# Reading a thioesterase interface, side chain by side chain

The target is a thioesterase from Bacillota, possibly a single domain of the full protein. Its binding site spans strands, loops and a bit of helix, mixing hydrophobic side chains with charged ones.

Target sequence: MHVWDAEIRVRYGETDKMGIVYYSNYFNWFEIGRTEFFRSLGMSYRSLEEKNVMLPVIDAQCKYFSSALYDDLIVIRTRLEFIKGTRLKFLYDIIRKEDNKLLAQGYTEHPFTNLEKKPINLKKVMPEVYEMLAKCCD

The starting minibinder has 94 residues: GIEPVERSDETVNVGGYDVRVVTTVTYDRDEKDYDAVVDELTPLEPLAPNLELFAWYDVDEDRATVTVYVLLVDVADGTALAQVSFVIPYGRVN

Here is the predicted structure of the unmutated complex.
């Protein structure tokens, strides 16, 4: 199973007056996580788009356990829960590095589409990419 | 080659929009497996500007069916407003 950790430092602009991170920023962190997950495999969203493959978000969830604070060092731990021919699902753990505390968990789910937003079967269109991602779930 | 096996032309209601979905079930003679192509995914009226449709499908070769899922999303906030599905049975090739 492939797990990829990205790190970010919480900036003042991401927080309220008490230094608590606004909850919407966690979804931006998920995007960083999955972007870096693909990059760790030698891919980018741009390279997929150049081959007429898009991964829009059709579902997203975040559960909050503890607040992230200004200047926390955050680990965005990303893994692929499953891939099927026409969709995949990422899981995210948001962890404060200093104390290894789990701050939040969530997921995003994505169909594979072409640039016209019709579904495509990644296993047929890009079999080598599909197989690489499928191995991430083993 | 790839050959058509079954065609579906369904109009489904998702989130108050009637959406035409045209699907072709295919057989790949080289890979000896079934797949599908969604030829149309078209609302009968224009969607509101913040709404988008997405679709995906699953092939169940044991049951000889394709299930198509259609989702209406508010892309301004990522809210899933409605989801529907329908099943396309197909005849196996020999």
């Amino acid at each position: 199973m492939h797990v990829w950790d990205a790190e970010i430092r919480v900036r003042y602009g991401e927080t309220d007056k008490m230094g608590i991170v606004y909850y919407s920023n966690y979804f931006n962190w998920f995007e960083i996580g999955r972007t870096e997950f693909f990059r760790s495999l030698g891919m980018s969203y741009r390279s997929l788009e150049e081959k007429n493959v898009m991964l829009p978000v059709i579902d997203a969830q975040c559960k909050y356990f503890s607040s992230a604070l200004y200047d926390d060092l955050i680990v965005i731990r990303t893994r692929l829960e499953f891939i099927k021919g026409t969709r995949l699902k990422f899981l995210y753990d948001i962890i404060r590095k200093e104390d290894n505390k789990l701050l939040a968990q969530g997921y995003t789910e994505h169909p594979f589409t072409n640039l016209e937003k019709k579904p495509i079967n990644l296993k047929k269109v890009m079999p080598e990419v599909y197989e690489m991602l499928a191995k991430c779930c083993d | 080659g790839i050959e058509p096996v079954e065609r579906s032309d369904e109009t489904v209601n998702v989130g108050g929009y009637d959406v035409r979905v045209v699907t072709t079930v295919t057989y790949d003679r080289d890979e000896k497996d079934y797949d599908a192509v969604v030829d149309e995914l078209t609302p009968l009226e224009p969607l509101a500007p913040n709404l988008e449709l997405f679709a995906w499908y699953d092939v169940d070769e044991d049951r000889a069916t394709v299930t198509v899922y259609v989702l209406l999303v508010d892309v301004a906030d990522g809210t899933a407003l409605a989801q529907v599905s329908f099943v396309i049975p197909y005849g196996r090739v020999n």

All structures here are computed models, and all binding outcomes are predictions rather than measurements. Each design is compared with the parent sequence, meaning the best one so far. Residues belong to the binder unless marked as the target's.

## Strands 3 and 4 around target Pro119

Would the binder bind better or worse after p.Val38Gln + p.Phe54Leu + p.Ala55Gln + p.Tyr57Gln?

Result: Far worse, by prediction. In the parent sequence, Val38, Ala55 and Tyr57 surround target Pro119, while Phe54 lies against target Pro56 and Ile58. The variant cannot be placed reliably on the target. Polar glutamines probably suit the proline ring poorly, though no single replacement can be blamed.

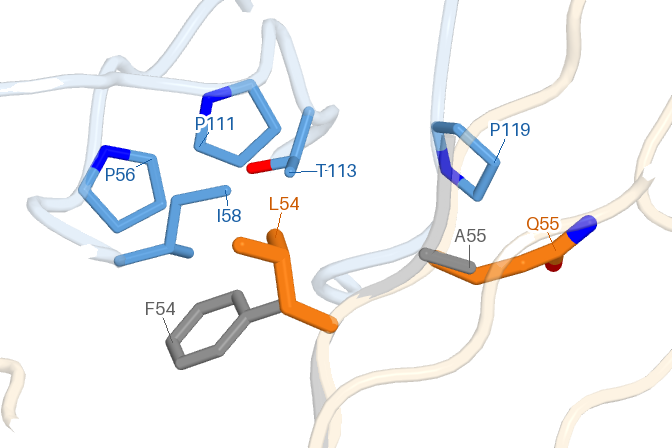
Here p.Phe54Leu + p.Ala55Gln is overlaid on the parent pose, with old side chains gray, new ones orange, and target residues, including Pro56, Ile58 and Pro119, blue. Only one of the repeated predictions is pictured each time, with dashes for its possible hydrogen bonds; the text follows the consensus of the predictions, so the two can differ.

Should the p.Leu41Val + p.Ala55Ser + p.Tyr57Ile + p.Asp58Glu design bind worse than the parent sequence?

Result: Yes, it is predicted to bind much worse. Leu41 only grazes target Lys117, but Ala55 and Tyr57 touch target Pro119, Tyr57 also meets target Thr86, and Asp58 forms a salt bridge with target Arg87. No trustworthy pose emerges afterward, so the lost aromatic ring is just one suspect.

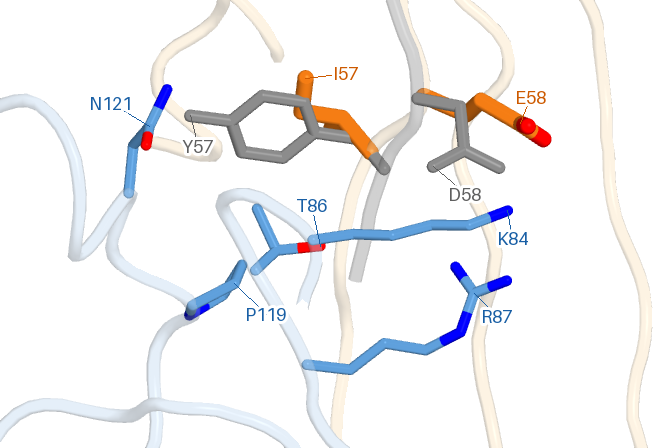
The p.Tyr57Ile + p.Asp58Glu replacements are overlaid on the parent pose near target Thr86, Arg87 and Pro119.

Is the effect of p.Val38Glu on affinity positive, negative or null?

Result: Negative in the model. Valine rests on target Pro119, whereas glutamate merely brushes target Lys118, suggesting that a charge cannot stand in for this nonpolar contact. The binder shifts: Tyr34 reaches target Thr86, Pro119 and Asn121, while Asp35 lets go of that asparagine.

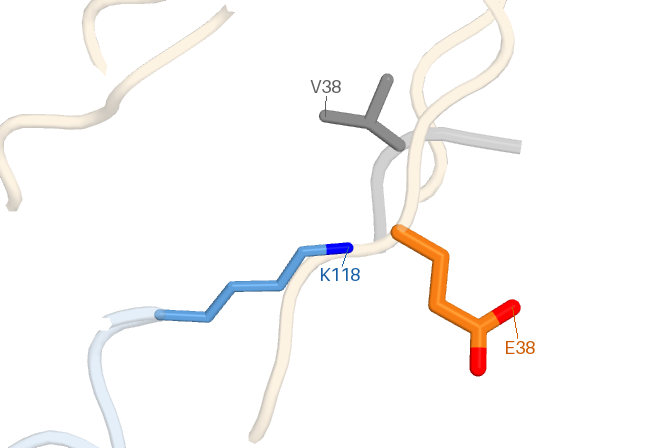
The p.Val38Glu replacement appears beside target Lys118, with the old binder overlaid on the new pose.

What's the binding verdict on p.Ala55Val?

Result: Indifferent, with no real change predicted. Both alanine and valine touch target Pro119. The extra methyl groups seem to fit without finding new partners, and Ala55 stays.

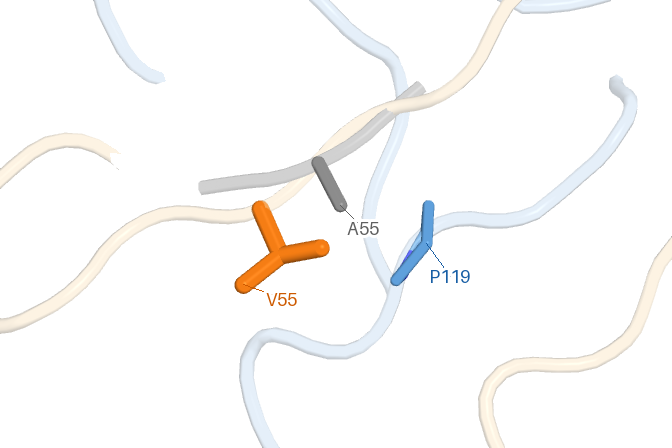
The p.Ala55Val replacement is shown with target Pro119.

Would binding be better or worse after p.Ala55Lys?

Result: Much worse, according to the prediction. Alanine sits against target Pro119, but the lysine variant has no dependable pose. A spot that accepts valine may lack room for a long, charged chain, especially near target Lys117 and Lys118.

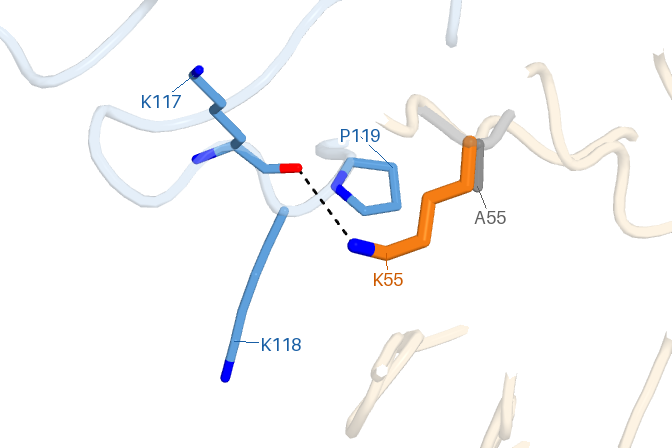
Target Lys117, Lys118 and Pro119 accompany p.Ala55Lys.

## Target Ile58 and the charged flanks

Should p.Asp28Glu + p.Ala80Arg bind worse than the parent sequence?

Result: No, it is expected to bind better, and it becomes the parent sequence. On strand 2, Glu28 turns a glancing contact with target Lys124 into a salt bridge. On strand 6, Ala80 hardly reaches target Ile58, while Arg80 hydrogen-bonds to that residue's backbone and lies against target Asp59. Either longer side chain could account for the gain.

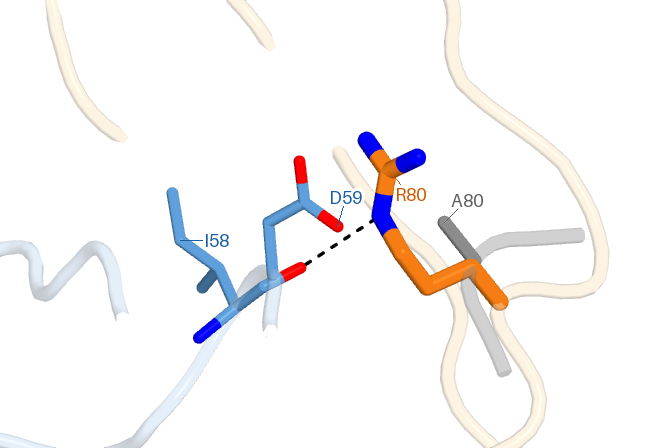
The p.Ala80Arg replacement is drawn with target Ile58 and Asp59.

Does p.Arg80Asp have a positive, negative or null effect on affinity?

Result: Strongly negative, as computed. Arginine's contacts with target Ile58 and Asp59 give way to a carboxylate close to that same aspartate, where repulsion is likely. The bridge from Glu28 to target Lys124 also disappears.

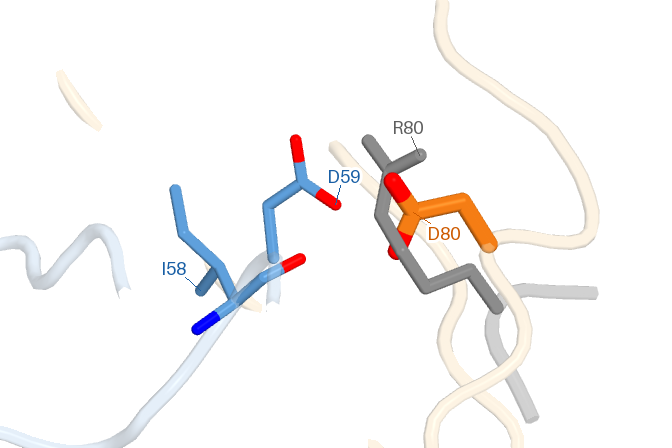
Target Ile58 and Asp59 appear alongside p.Arg80Asp.

What's the verdict on p.Trp56Phe?

Result: Favorable, with stronger predicted binding, so Phe56 is carried forward. Either ring on strand 4 contacts target Ile58 and Arg87. Elsewhere, Val73 now meets target Ile58, and Arg80 trades its hydrogen bond for a salt bridge with target Asp59. The smaller ring may let its neighbors settle more snugly.

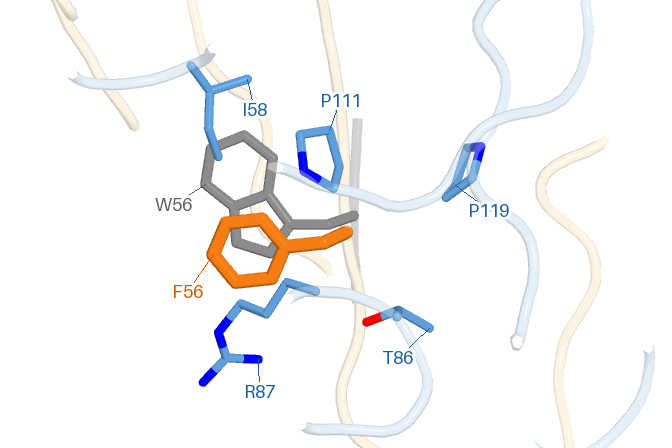
The p.Trp56Phe replacement sits among target residues including Ile58, Arg87 and Pro111.

Would the binder do better or worse with p.Asp39Glu?

Result: Neither, as modeled binding is similar. Both acids on strand 3 make a backbone hydrogen bond with target Lys118, which appears insensitive to the extra length. Asp39 stays.

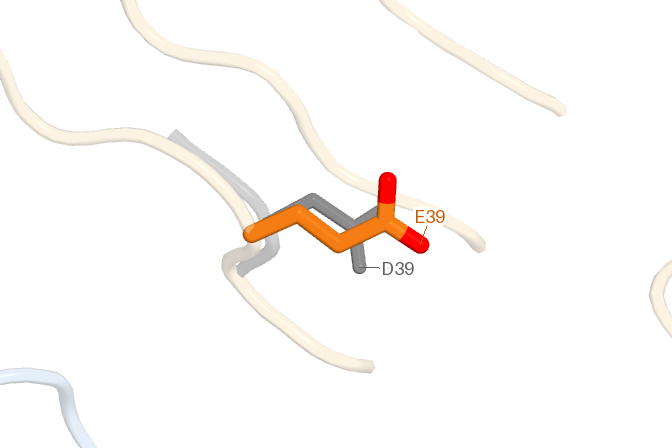
The p.Asp39Glu replacement is shown with no target residue near enough to draw.

Should we expect p.Arg80Ile to bind worse than the parent sequence?

Result: Yes, far worse in the model. Arg80 here forms salt bridges with target Asp59 and Glu109, whereas isoleucine offers only contact with target Ile58. Taken with the aspartate variant, this suggests that a long, positive side chain matters, and that simply avoiding repulsion is not enough.

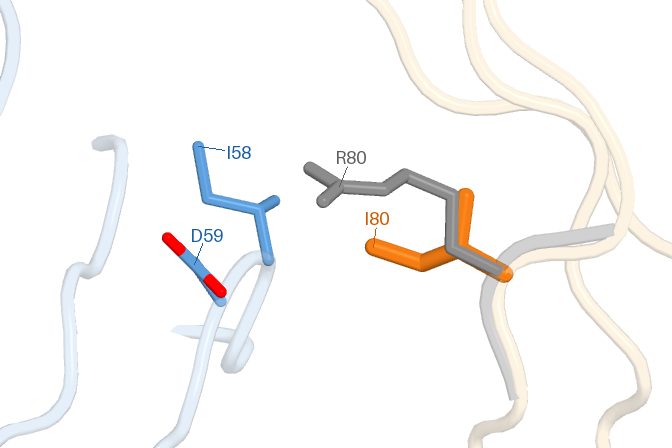
The p.Arg80Ile replacement appears near target Ile58 and Asp59, with the old binder overlaid on the new pose.

## The strand 6 edge and the central strands

Is p.Gly78Leu positive, negative or null for affinity?

Result: Positive by prediction, and Leu78 joins the parent sequence. Glycine makes a main-chain hydrogen bond with target Ala60. Leucine keeps it and adds contact with target Val57 and Ala60, while Arg80 gains a main-chain bond with target Ile58. Covering this nonpolar patch plausibly steadies the strand pairing.

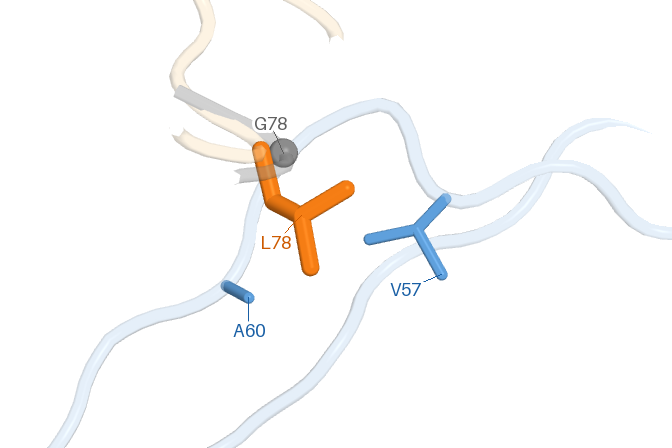
The p.Gly78Leu replacement is drawn with target Val57 and Ala60.

What's the binding verdict on p.Asp35Glu + p.Phe56Tyr + p.Asp58Glu + p.Leu71Met?

Result: Unfavorable, with weaker binding predicted. Each position keeps its partners: 35 with target Asn121, 56 with target Ile58 and Arg87, 58 with target Arg87, and 71 with target Ile58. The contacts do not explain the decline.

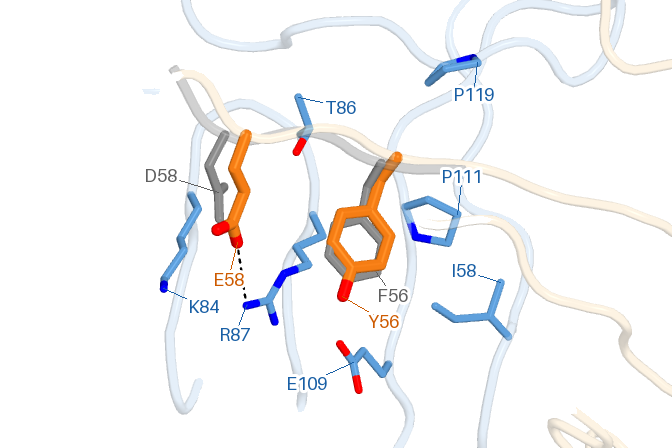
The p.Phe56Tyr + p.Asp58Glu replacements appear with target residues including Ile58, Lys84 and Arg87.

Would binding be better or worse after p.Glu40Arg + p.Ala55Ile + p.Phe56Pro + p.Leu71Phe?

Result: Far worse, as modeled. Pro56 keeps target Arg87 but loses target Ile58, and Arg40 gives up a faint touch on target Lys118. Ile55 and Phe71 retain target Pro119 and Ile58, respectively. Although Phe54 gains target Pro111, Asp39 loses its hydrogen bond and Leu78 no longer nestles against target Ala60. Proline, lacking a backbone NH, may distort strand 4, but its effect is not isolated.

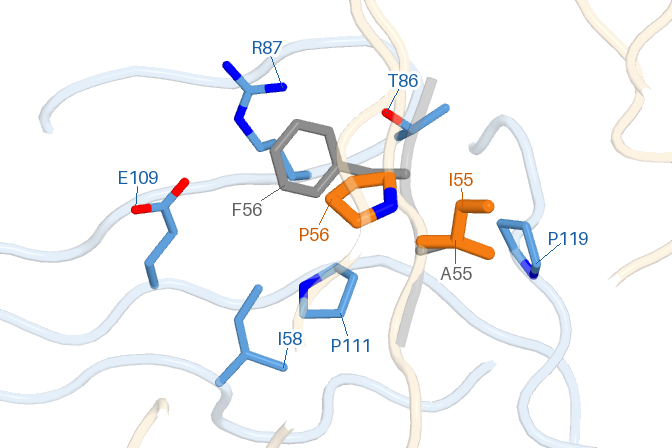
Target Ile58, Arg87 and Pro119 are among the residues around p.Ala55Ile + p.Phe56Pro.

Should p.Asp58Trp + p.Val73Tyr bind worse than the parent sequence?

Result: Yes, a large loss is predicted. Asp58 pairs with target Arg87, and Val73 on strand 5 touches target Ile58. With both replaced, the model finds no convincing placement. Lost charge pairing, crowding by the big rings, or both could be responsible.

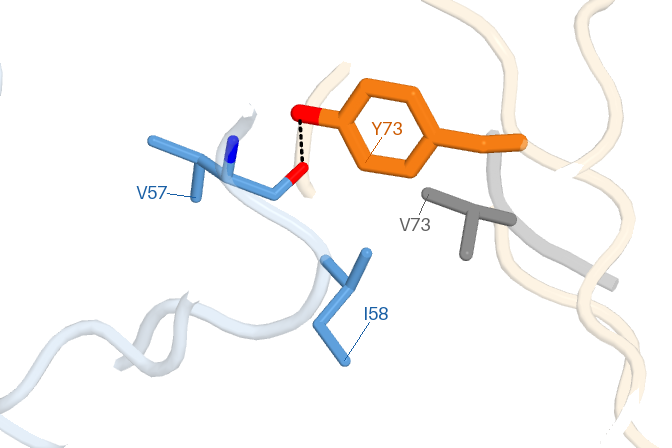
The p.Val73Tyr replacement is shown beside target Val57 and Ile58.

## Strand 5 and the flank at target Lys124

Is the effect of p.Glu28Asp + p.Leu71Val + p.Asp74Asn + p.Asp77Thr positive, negative or null?

Result: Positive for computed affinity, and all four are kept. Glu28 only skims target Lys124 in this parent sequence, while Asp28 forms a salt bridge with it. Val71 largely withdraws from target Ile58, and positions 74 and 77 have no lasting target contact before or after. Removing their negative charges might help near the target's acidic patch, but the contributions cannot be separated.

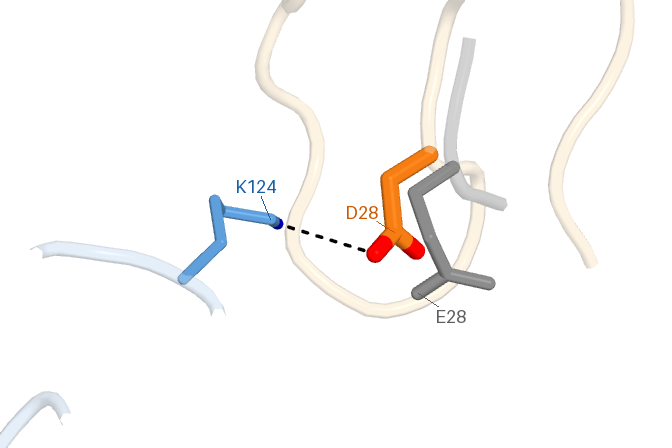
The p.Glu28Asp replacement is drawn with target Lys124.

What's the verdict on p.Glu31Arg + p.Asp33Glu + p.Tyr57Ala + p.Val73Leu?

Result: Unfavorable, with much weaker binding expected. Ala57 keeps the backbone hydrogen bond with target Thr86 but loses the ring that covers target Thr86 and Pro119. Leu73 still meets target Ile58. The binder shifts, and positions 31 and 33 leave target Lys124 for salt bridges with target Glu131 and Lys123, respectively. Asp28 loses its bridge and Asp39 its hydrogen bond, and new contacts from Ala36, Leu41 and Phe54 apparently do not compensate. The missing ring is a plausible cause, though not an isolated one.

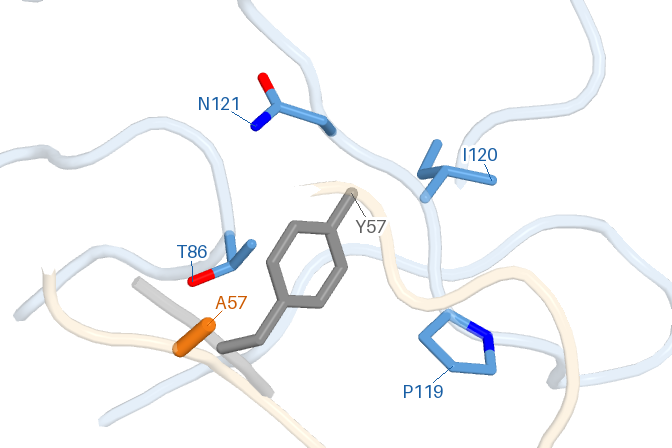
The p.Tyr57Ala replacement appears with target Thr86, Pro119, Ile120 and Asn121.

## The whole interface

The best design carries p.Trp56Phe + p.Leu71Val + p.Asp74Asn + p.Asp77Thr + p.Gly78Leu + p.Ala80Arg and is predicted to bind far better than the start.

Its sequence: GIEPVERSDETVNVGGYDVRVVTTVTYDRDEKDYDAVVDELTPLEPLAPNLELFAFYDVDEDRATVTVYVVLVNVATLTRLAQVSFVIPYGRVN

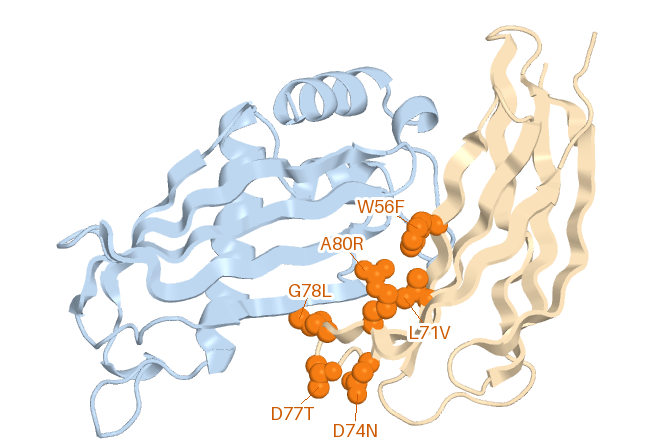
The final complex shows the target in pale blue and the binder in pale orange, with side chains that differ from the start as orange spheres.

The predictions favor a binder that covers two nonpolar patches. Around target Pro119, they prefer hydrophobic Val38 and a small nonpolar residue at 55, either alanine or valine. Tyr57 completes this patch, although it is only ever replaced alongside other residues. Around target Ile58 sit Phe54, Phe56 and Val73, with phenylalanine preferred to tryptophan at 56. Leu78 extends the cover to target Val57 and Ala60 while preserving the backbone pairing.

At the rim, the models favor complementary charges, most clearly Arg80 facing target Asp59 and Glu109. Asp28 and Asp33 meet target Lys124, Glu52 meets target Lys117, and Asp58 meets target Arg87, while Asp35 and Asp39 add hydrogen bonds with target Asn121 and Lys118.

The clearest things to avoid, by prediction, are glutamate at 38, lysine at 55, and aspartate or isoleucine at 80. With less certainty, the combined replacements also argue against proline in strand 4, removing the ring at 57, and bulky aromatics at 58 and 73.